Researcher: The target is a rhodanese domain-containing protein: MNRRAFLLLAATCSLPRHAEAQTPLPSLSVRETHEAVKAGKLVLVDIRTSEEWADTGVPEGAIKLDMTGSAFEVRLAALKLDHPGKPIALICRTGNRTSTLQKKLAGRGWTNLIDVRGGLLGNPKDKGWLAEGLPVTTYP

The starting antibody Fv is: VH: EVQLVQSGAEVKKPGASVKVSCKASGFTITNFRMHWVRQRPGQGLEWIGWIDAELGLTMFDPKFQGKARITVDASISTAYLELSRLRSDDTAVYYCSRGLGRYWGQGTLVTVSS VL: AVVMTQTPLSLPVTLGQPASISCKSSQSLTSGSGNAKLNWFQQRPGQSPKRLIYLASNRTSGVPDRFSGSGSGTDFTLKISRVEAEDLGVYYCWQFSIYSNTFGQGTKLEIK

This is the structural model for those sequences.
């Protein structure tokens, strides 16, 4: 009885762990993100530093919120409360910081966060905001 | 305050190598592509290449491929340009620049003469 | 390889008058209808380059509003509405992408 019950538990335990680890977190391309911002369907947050905003400009319609600030998570949570039912899309320089941030926050129970692939400058896999010719606003 | 401070002037013989440094302050160097640009006497600006230390990528103009090497030591916030097999027409001012070019170093004169 | 052609290479001016500098690329620098991947720089005598305009038309903070950039596709223009003595020097356009980066030859702005 214990051996048969153990074999059943071992089979079910291995399947659930793999399925949970492989659920992909949501992401959008920069072009999809731009269209969704124009349509009022999501809130775009640029999590880069002020020096980076001054270098390239800021994606049009983005809220500036530097992730290195000590109040970052409190302010991000306030944005979620201010925009109930809307996902928050996170954009950075290349997509690396926002991909890492999204995973970290999802592991701590945050929901409805979208990673913007490619960021401002792009990476080898995804074109960035500037390469797609998408509009920026100046900073300051 | 953002600064890019380059190493001092160099005098080299043909066939030698040179390594120019660009020390960054006031920002995180891995948050930007760092560019190197050459200006020969009385000539315009020539792009050499960039490094993206976050992505681990370098890119060069074809005429500098195999001649130039670009590195970053993030622990000391410093980018480097190394040029090999120097010729007299490599005599120039070499600049580092950050990202889309908002800040530039002061330039480093490299003189190559027999 | 993207070729950048600036005209004129030398631009004699009278102080207080407008100036216009052209930059043409061998390939389109615009993706769709958005900003073009082209910047303008000023180099005063004995100084490092200074960014004036980024993404064809965006003025860098602290740059006087007498400087403006325009253009799309392959044709770009830098305009100075009224030239001042501090504007004398060499002006460069620069196209950029992950794979290709090219400066124009430069335009020397000098007194007639």
């Amino acid at each position: 009885m214990n051996r048969r019950a153990f074999l059943l538990l071992a089979a079910t335990c291995s399947l659930p762990r793999h399925a949970e680890a492989q659920t992909p977190l949501p992401s959008l391309s920069v072009r999809e993100t731009h269209e969704a911002v124009k349509a009022g369907k999501l809130v775009l947050v640029d999590i880069r530093t002020s020096e980076e905003w001054a270098d390239t400009g800021v994606p049009e319609g983005a809220i500036k919120l530097d992730m290195t600030g000590s109040a970052f998570e409190v302010r991000l949570a306030a944005l979620k409360l201010d925009h109930p039912g809307k996902p928050i899309a996170l954009i950075c320089r290349t997509g690396n910081r926002t991909s890492t941030l999204q995973k970290k926050l999802a592991g701590r129970g945050w929901t409805n966060l979208i990673d913007v692939r490619g960021g401002l400058l792009g990476n080898p896999k995804d074109k960035g905001w500037l390469a797609e010719g998408l509009p920026v606003t100046t900073y300051p | 305050e953002v600064q890019l401070v380059q190493s001092g002037a160099e005098v080299k013989k043909p066939g030698a190598s040179v390594k120019v440094s660009c020390k960054a302050s006031g920002f995180t160097i891995t948050n930007f592509r760092m560019h190197w640009v050459r200006q020969r006497p009385g000539q315009g600006l020539e792009w050499i290449g960039w490094i993206d230390a976050e992505l681990g990528l370098t890119m060069f103009d074809p005429k500098f491929q195999g001649k130039a090497r670009i590195t970053v030591d993030a622990s000391i916030s410093t980018a480097y340009l190394e040029l090999s097999r120097l010729r007299s027409d490599d005599t120039a001012v070499y600049y580092c620049s950050r990202g889309l070019g908002r800040y530039w170093g002061q330039g480093t004169l490299v003189t190559v003469s027999s | 390889a993207v070729v950048m052609t600036q005209t004129p290479l030398s631009l004699p001016v009278t102080l207080g008058q407008p100036a216009s500098i052209s930059c043409k690329s061998s390939q389109s620098l615009t993706s769709g209808s958005g900003n073009a991947k082209l910047n303008w720089f000023q180099q005063r005598p004995g100084q490092s380059p200074k960014r004036l305009i980024y993404l064809a038309s965006n003025r860098t903070s602290g740059v006087p509003d007498r400087f403006s950039g325009s253009g799309s596709g392959t044709d770009f223009t830098l305009k100075i509405s009224r030239v001042e003595a501090e504007d004398l020097g060499v002006y460069y356009c620069w196209q950029f992408s992950i794979y290709s980066n090219t400066f124009g030859q430069g335009t020397k702005l000098e007194i007639k």

Modeller: All structures and binding effects discussed here are computed predictions, not experimental findings.

Researcher: I number each chain sequentially, with H: for heavy, L: for light and no prefix for the target. Is the first edit, H:L55S, expected to increase affinity?

Modeller: No; a large decrease is expected. In CDR-H2, H:L55 rests against T94 and N123, whereas serine makes no lasting contact. Neighbouring H:E54 also loses T94 and N96, though it gains a salt bridge to R97. The leucine's bulk probably helps seat this loop, so the parent sequence keeps it.

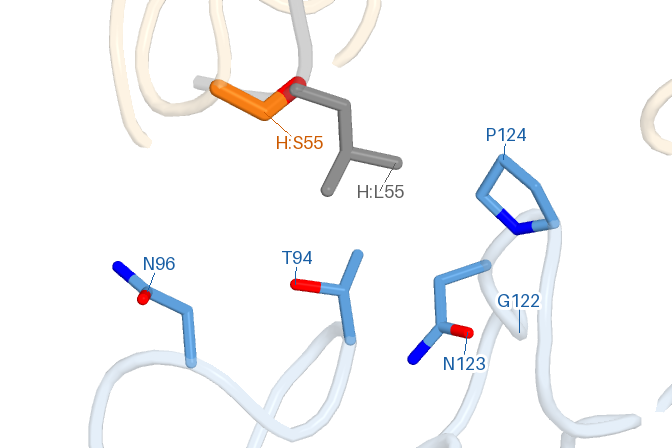
H:L55S is shown with T94, N96, G122, N123 and P124, with the old side chain gray, the new one orange and target residues blue. Throughout, dashed lines are the polar contacts of just the one model drawn; the text goes by what most predictions agree on, which may be fewer bonds.

Researcher: Does L:S33P cost us anything in binding?

Modeller: No cost; predicted binding holds. The CDR-L1 serine has no stable partner, while proline meets L134. Nearby, L:S31 gains hydrogen bonds to R31 and G133 but leaves E132, and L:N35 loses its backbone bond to G133. These changes may cancel out, and the edit is not kept.

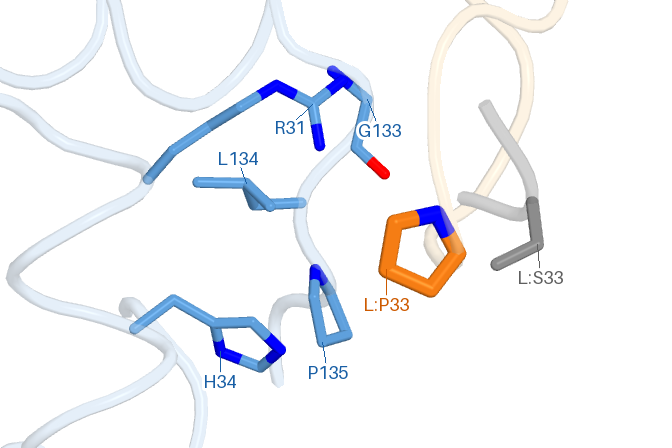
L:S33P is shown with target residues R31, H34, G133, L134 and P135.

Researcher: What is the expected binding outcome of L:N58F+L:I98F?

Modeller: Probably improved binding, according to the prediction. In CDR-L2, L:F58 keeps the asparagine's contact with T138 and adds V136. In CDR-L3, L:F98 lies against N123 and P124, where isoleucine has no steady hold, and H:R33 gains a hydrogen bond to the G122 backbone. Either ring could help by covering more target surface. Both edits enter the parent sequence.

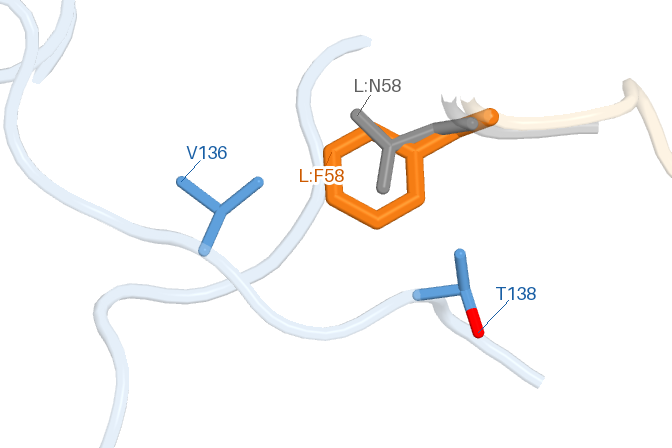
L:N58F is shown with target residues V136 and T138.

Researcher: Does the L:S33P+L:F58I variant represent an improvement in binding?

Modeller: Yes, a predicted improvement, and both edits are carried forward. Proline again meets L134, with a similar rearrangement of CDR-L1 hydrogen bonds. L:I58 keeps T138 but gives up V136, so a ring seems unnecessary there. A smaller, branched side chain may fit better, although the contacts do not clearly explain the gain.

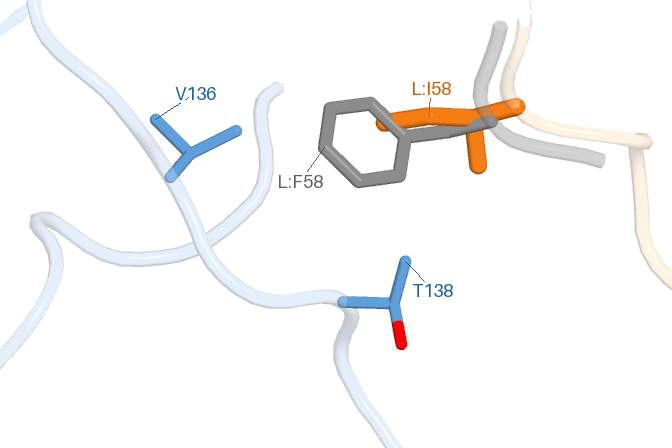
L:F58I is shown with target residues V136 and T138.

Researcher: After H:N31D+L:F98Y, does the antibody bind more or less avidly?

Modeller: Far less avidly, the prediction suggests, so neither edit is kept. In CDR-H1, H:D31 retains the asparagine's contacts with E52 and R93 and adds a salt bridge to R97, but puts a negative charge beside E52. L:Y98 loses the phenylalanine's contacts with G122, N123 and P124, perhaps because its hydroxyl is hard to accommodate. This trial alone cannot apportion the loss.

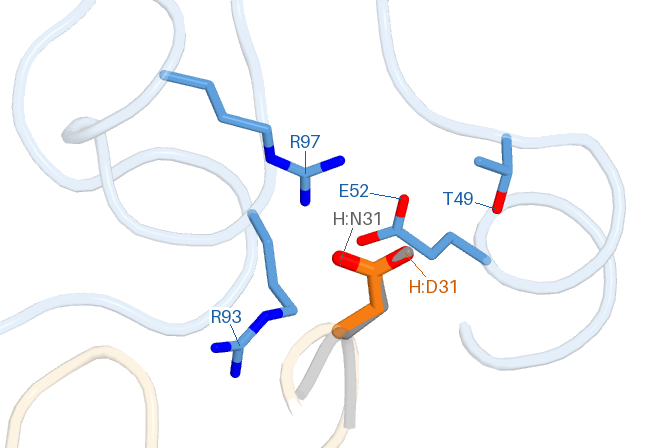
H:N31D is shown with target residues T49, E52, R93 and R97.

Researcher: Is H:N31E+H:L100P expected to increase affinity?

Modeller: No; a large decrease is expected, and the parent sequence stands. The antibody cannot be placed reliably on the target, so its new contacts are unknown. In the parent sequence, H:N31 touches E52, while H:L100 in CDR-H3 lies against D55 and T56 and bonds to D55 through its backbone. Glutamate might repel E52, and proline restricts the backbone and removes its amide hydrogen. Either could contribute.

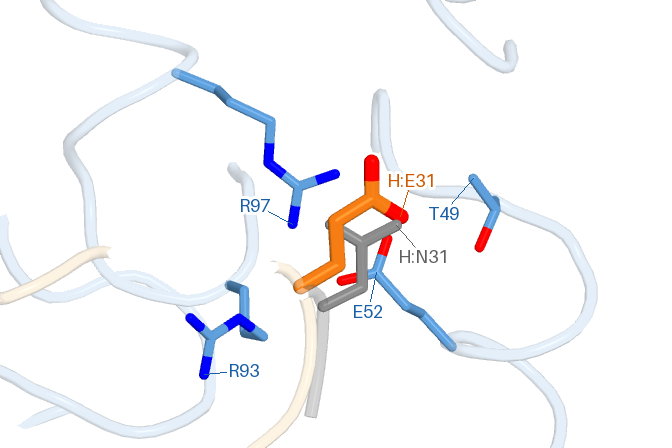
H:N31E is shown with target residues T49, E52, R93 and R97.

Researcher: Does H:F32L+L:L55V cost us anything in binding?

Modeller: Yes, predicted binding falls, and both edits are dropped. H:F32 in CDR-H1 spans E51, E52 and D55, whereas leucine only grazes R93. In CDR-L2, L:L55V trades faint contacts with T56 and V136 for faint ones with L130 and V136. Losing the broad aromatic face against the target helix is a plausible cause, but neither edit is tried alone.

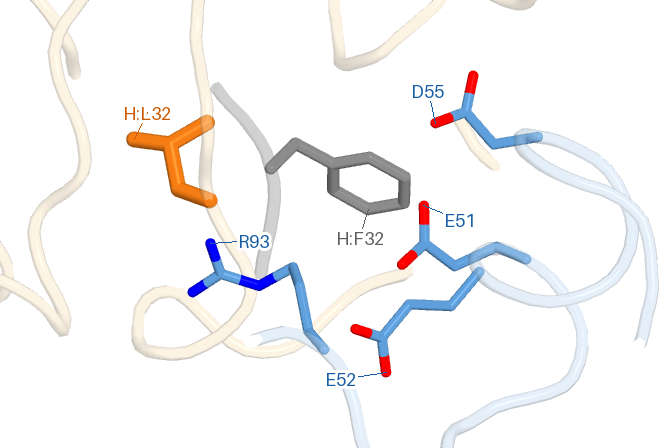
H:F32L is shown with target residues E51, E52, D55 and R93.

Researcher: What is the expected binding outcome of L:K37Q?

Modeller: Improved binding is expected, and the edit joins the parent sequence. The CDR-L1 lysine touches L130 and A131; glutamine keeps only L130, while L:S31 regains contact with E132. A neutral amide may be easier to bury beside these nonpolar helix residues than a positive charge.

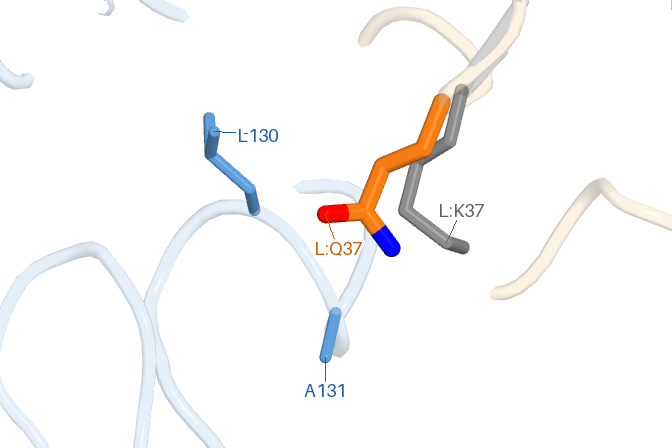
L:K37Q is shown with target residues L130 and A131.

Researcher: Does the H:E54D variant represent an improvement?

Modeller: No; modelled binding is neither better nor worse, so glutamate stays. H:E54 in CDR-H2 forms salt bridges with R93 and R97 and a hydrogen bond to T94. The shorter aspartate replaces these with a hydrogen bond to N96. The bridges may contribute little overall, since pairing charges also costs them favorable interactions with water.

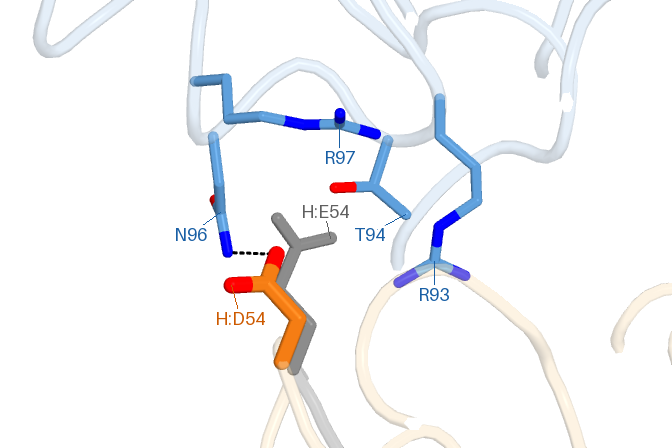
H:E54D is shown with target residues R93, T94, N96 and R97.

Researcher: After H:N31Q, does the antibody bind more or less avidly?

Modeller: Apparently neither; computed binding looks unchanged, and the edit is left out. Glutamine preserves the contact with E52 and the backbone hydrogen bond to R93, so there seems to be room for a longer amide. A salt bridge appears between H:R98 and E51 without evident benefit.

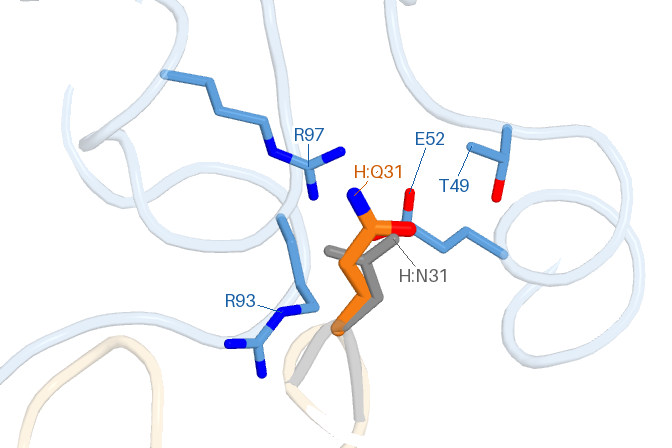
H:N31Q is shown with target residues T49, E52, R93 and R97.

Researcher: Is H:T30S expected to increase affinity?

Modeller: No; no change is expected. Both residues hydrogen-bond to R93 through the CDR-H1 backbone, which probably explains why removing the threonine's methyl group matters so little. The parent sequence retains threonine.

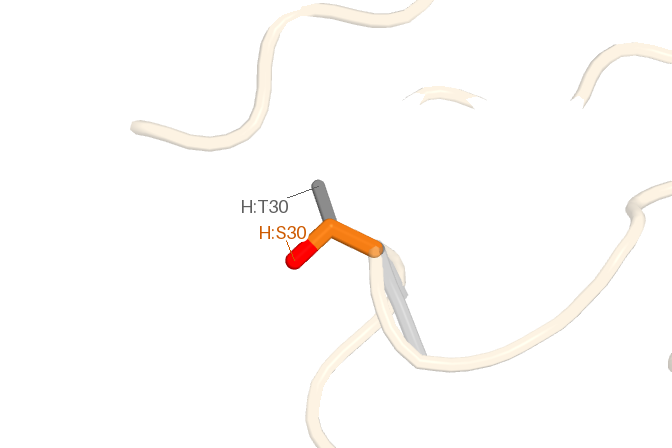
H:T30S is shown with no target residue near enough to be drawn.

Researcher: Does the reversal L:P33S cost us anything in binding?

Modeller: No cost is predicted, though proline stays in the parent sequence. Here it only brushes H34, G133, L134 and P135, and serine makes no persistent contact. The hydrogen bonds from L:S31 and L:G34 to G133 disappear with no apparent penalty. As this swap is neutral in both directions, L:F58I is the likelier source of their earlier joint gain.

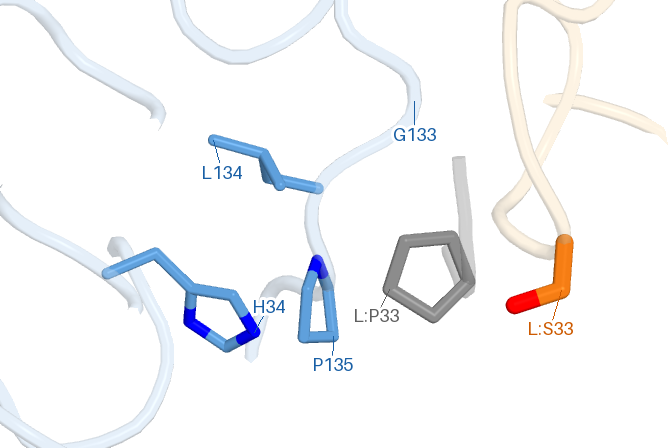
L:P33S is shown with target residues H34, G133, L134 and P135.

Researcher: What is the expected binding outcome of L:G34Y?

Modeller: Binding is expected to stay about the same, so glycine remains. Its backbone hydrogen bond to G133 gives way to tyrosine contacts along G133, L134 and P135. L:N35 gains a bond to the L134 backbone, while L:S31 loses G133 and L:I58 leaves T138. The added surface in CDR-L1 may simply offset these losses.

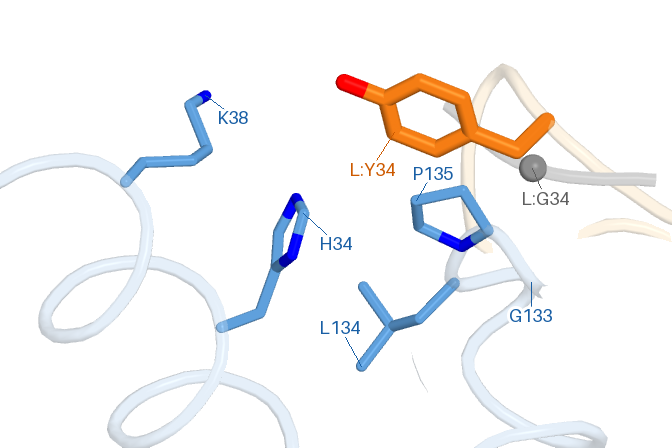
L:G34Y is shown with target residues H34, K38, G133, L134 and P135.

Researcher: Does the H:R98Y+L:F98H variant represent an improvement?

Modeller: No, a predicted regression, and neither edit is adopted. H:R98 in CDR-H3 only skims E51 and D55, and tyrosine skims D55 alone. L:H98 loses the phenylalanine's hold on G122, N123 and P124. The smaller, more polar ring may suit that loop poorly, but the heavy-chain edit also removes a positive charge near acidic residues and could share the responsibility.

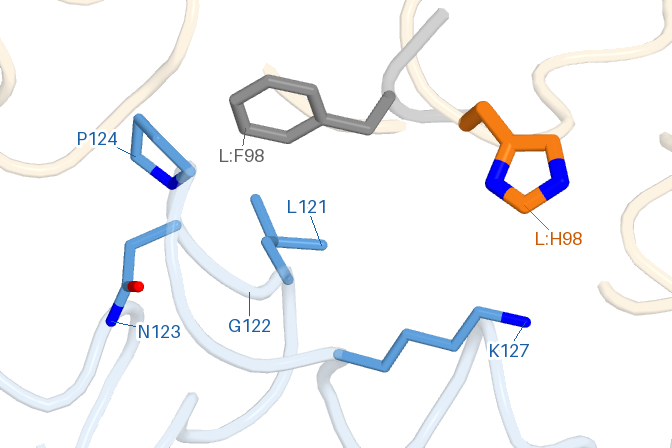
L:F98H is shown with target residues L121, G122, N123, P124 and K127.

Researcher: After H:N31D alone, does the antibody bind more or less avidly?

Modeller: Apparently neither; predicted binding looks unchanged, and asparagine stays. Aspartate again keeps the E52 and R93 contacts and bridges to R97, while H:R98 gains a bridge to E51. Repulsion from E52 may balance those attractions. This points to L:F98Y as the likely cause of the large loss when the two are paired, although the parent sequence now also carries L:K37Q.

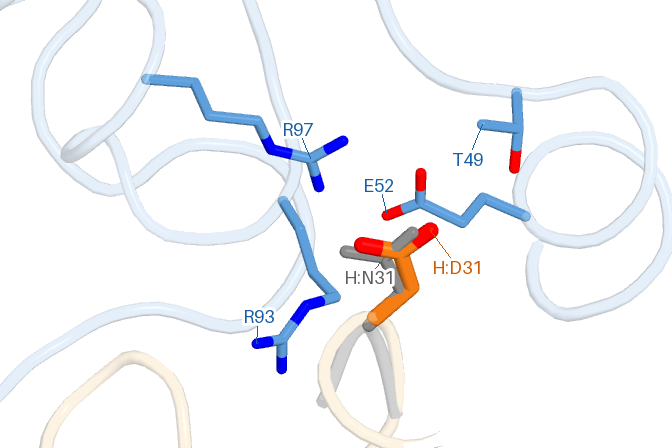
H:N31D is shown with target residues T49, E52, R93 and R97.

Researcher: Which design is best overall?

Modeller: The one carrying L:S33P+L:K37Q+L:N58I+L:I98F relative to the start, with the heavy chain unchanged. It is predicted to bind far better than the starting antibody, and its interface is modelled with confidence. Its sequence is: VH: EVQLVQSGAEVKKPGASVKVSCKASGFTITNFRMHWVRQRPGQGLEWIGWIDAELGLTMFDPKFQGKARITVDASISTAYLELSRLRSDDTAVYYCSRGLGRYWGQGTLVTVSS VL: AVVMTQTPLSLPVTLGQPASISCKSSQSLTSGPGNAQLNWFQQRPGQSPKRLIYLASIRTSGVPDRFSGSGSGTDFTLKISRVEAEDLGVYYCWQFSFYSNTFGQGTKLEIK

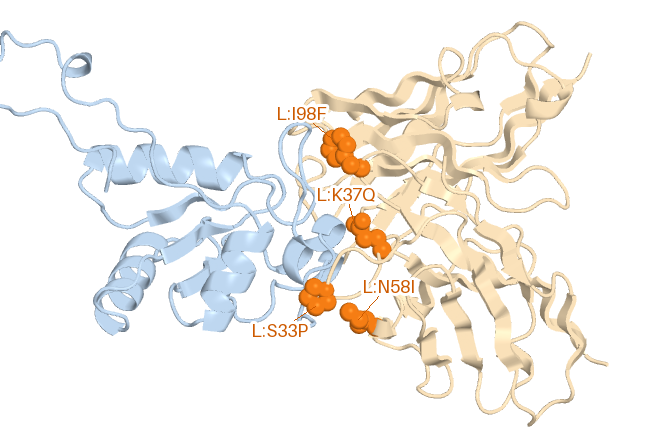
The whole final complex is shown with the target pale blue, the binder pale orange and side chains that differ from the start as orange spheres.

Researcher: What does this target want from a binder?

Modeller: The predictions favor hydrophobic side chains against its loops: H:L55 on T94 and N123, L:F98 across G122 to P124, and L:I58 beside T138. They also favor neutral L:Q37 over lysine next to L130. Along the acidic helix from E51 to T56, they support keeping aromatic H:F32 and the side-chain and backbone contacts of H:L100, though that evidence comes from paired edits.

Around R93 and R97, the best design offers acidic H:D52 and H:E54, plus backbone hydrogen bonds to R93 from CDR-H1. Conservative single edits at H:T30, H:N31 and H:E54 change little, as do those at L:P33 and L:G34, so an extra contact need not mean better predicted binding.

The clearest thing to avoid is shrinking H:L55 to serine. Polar rings in place of L:F98 also look unfavorable, as do the pairs H:N31E+H:L100P and H:F32L+L:L55V.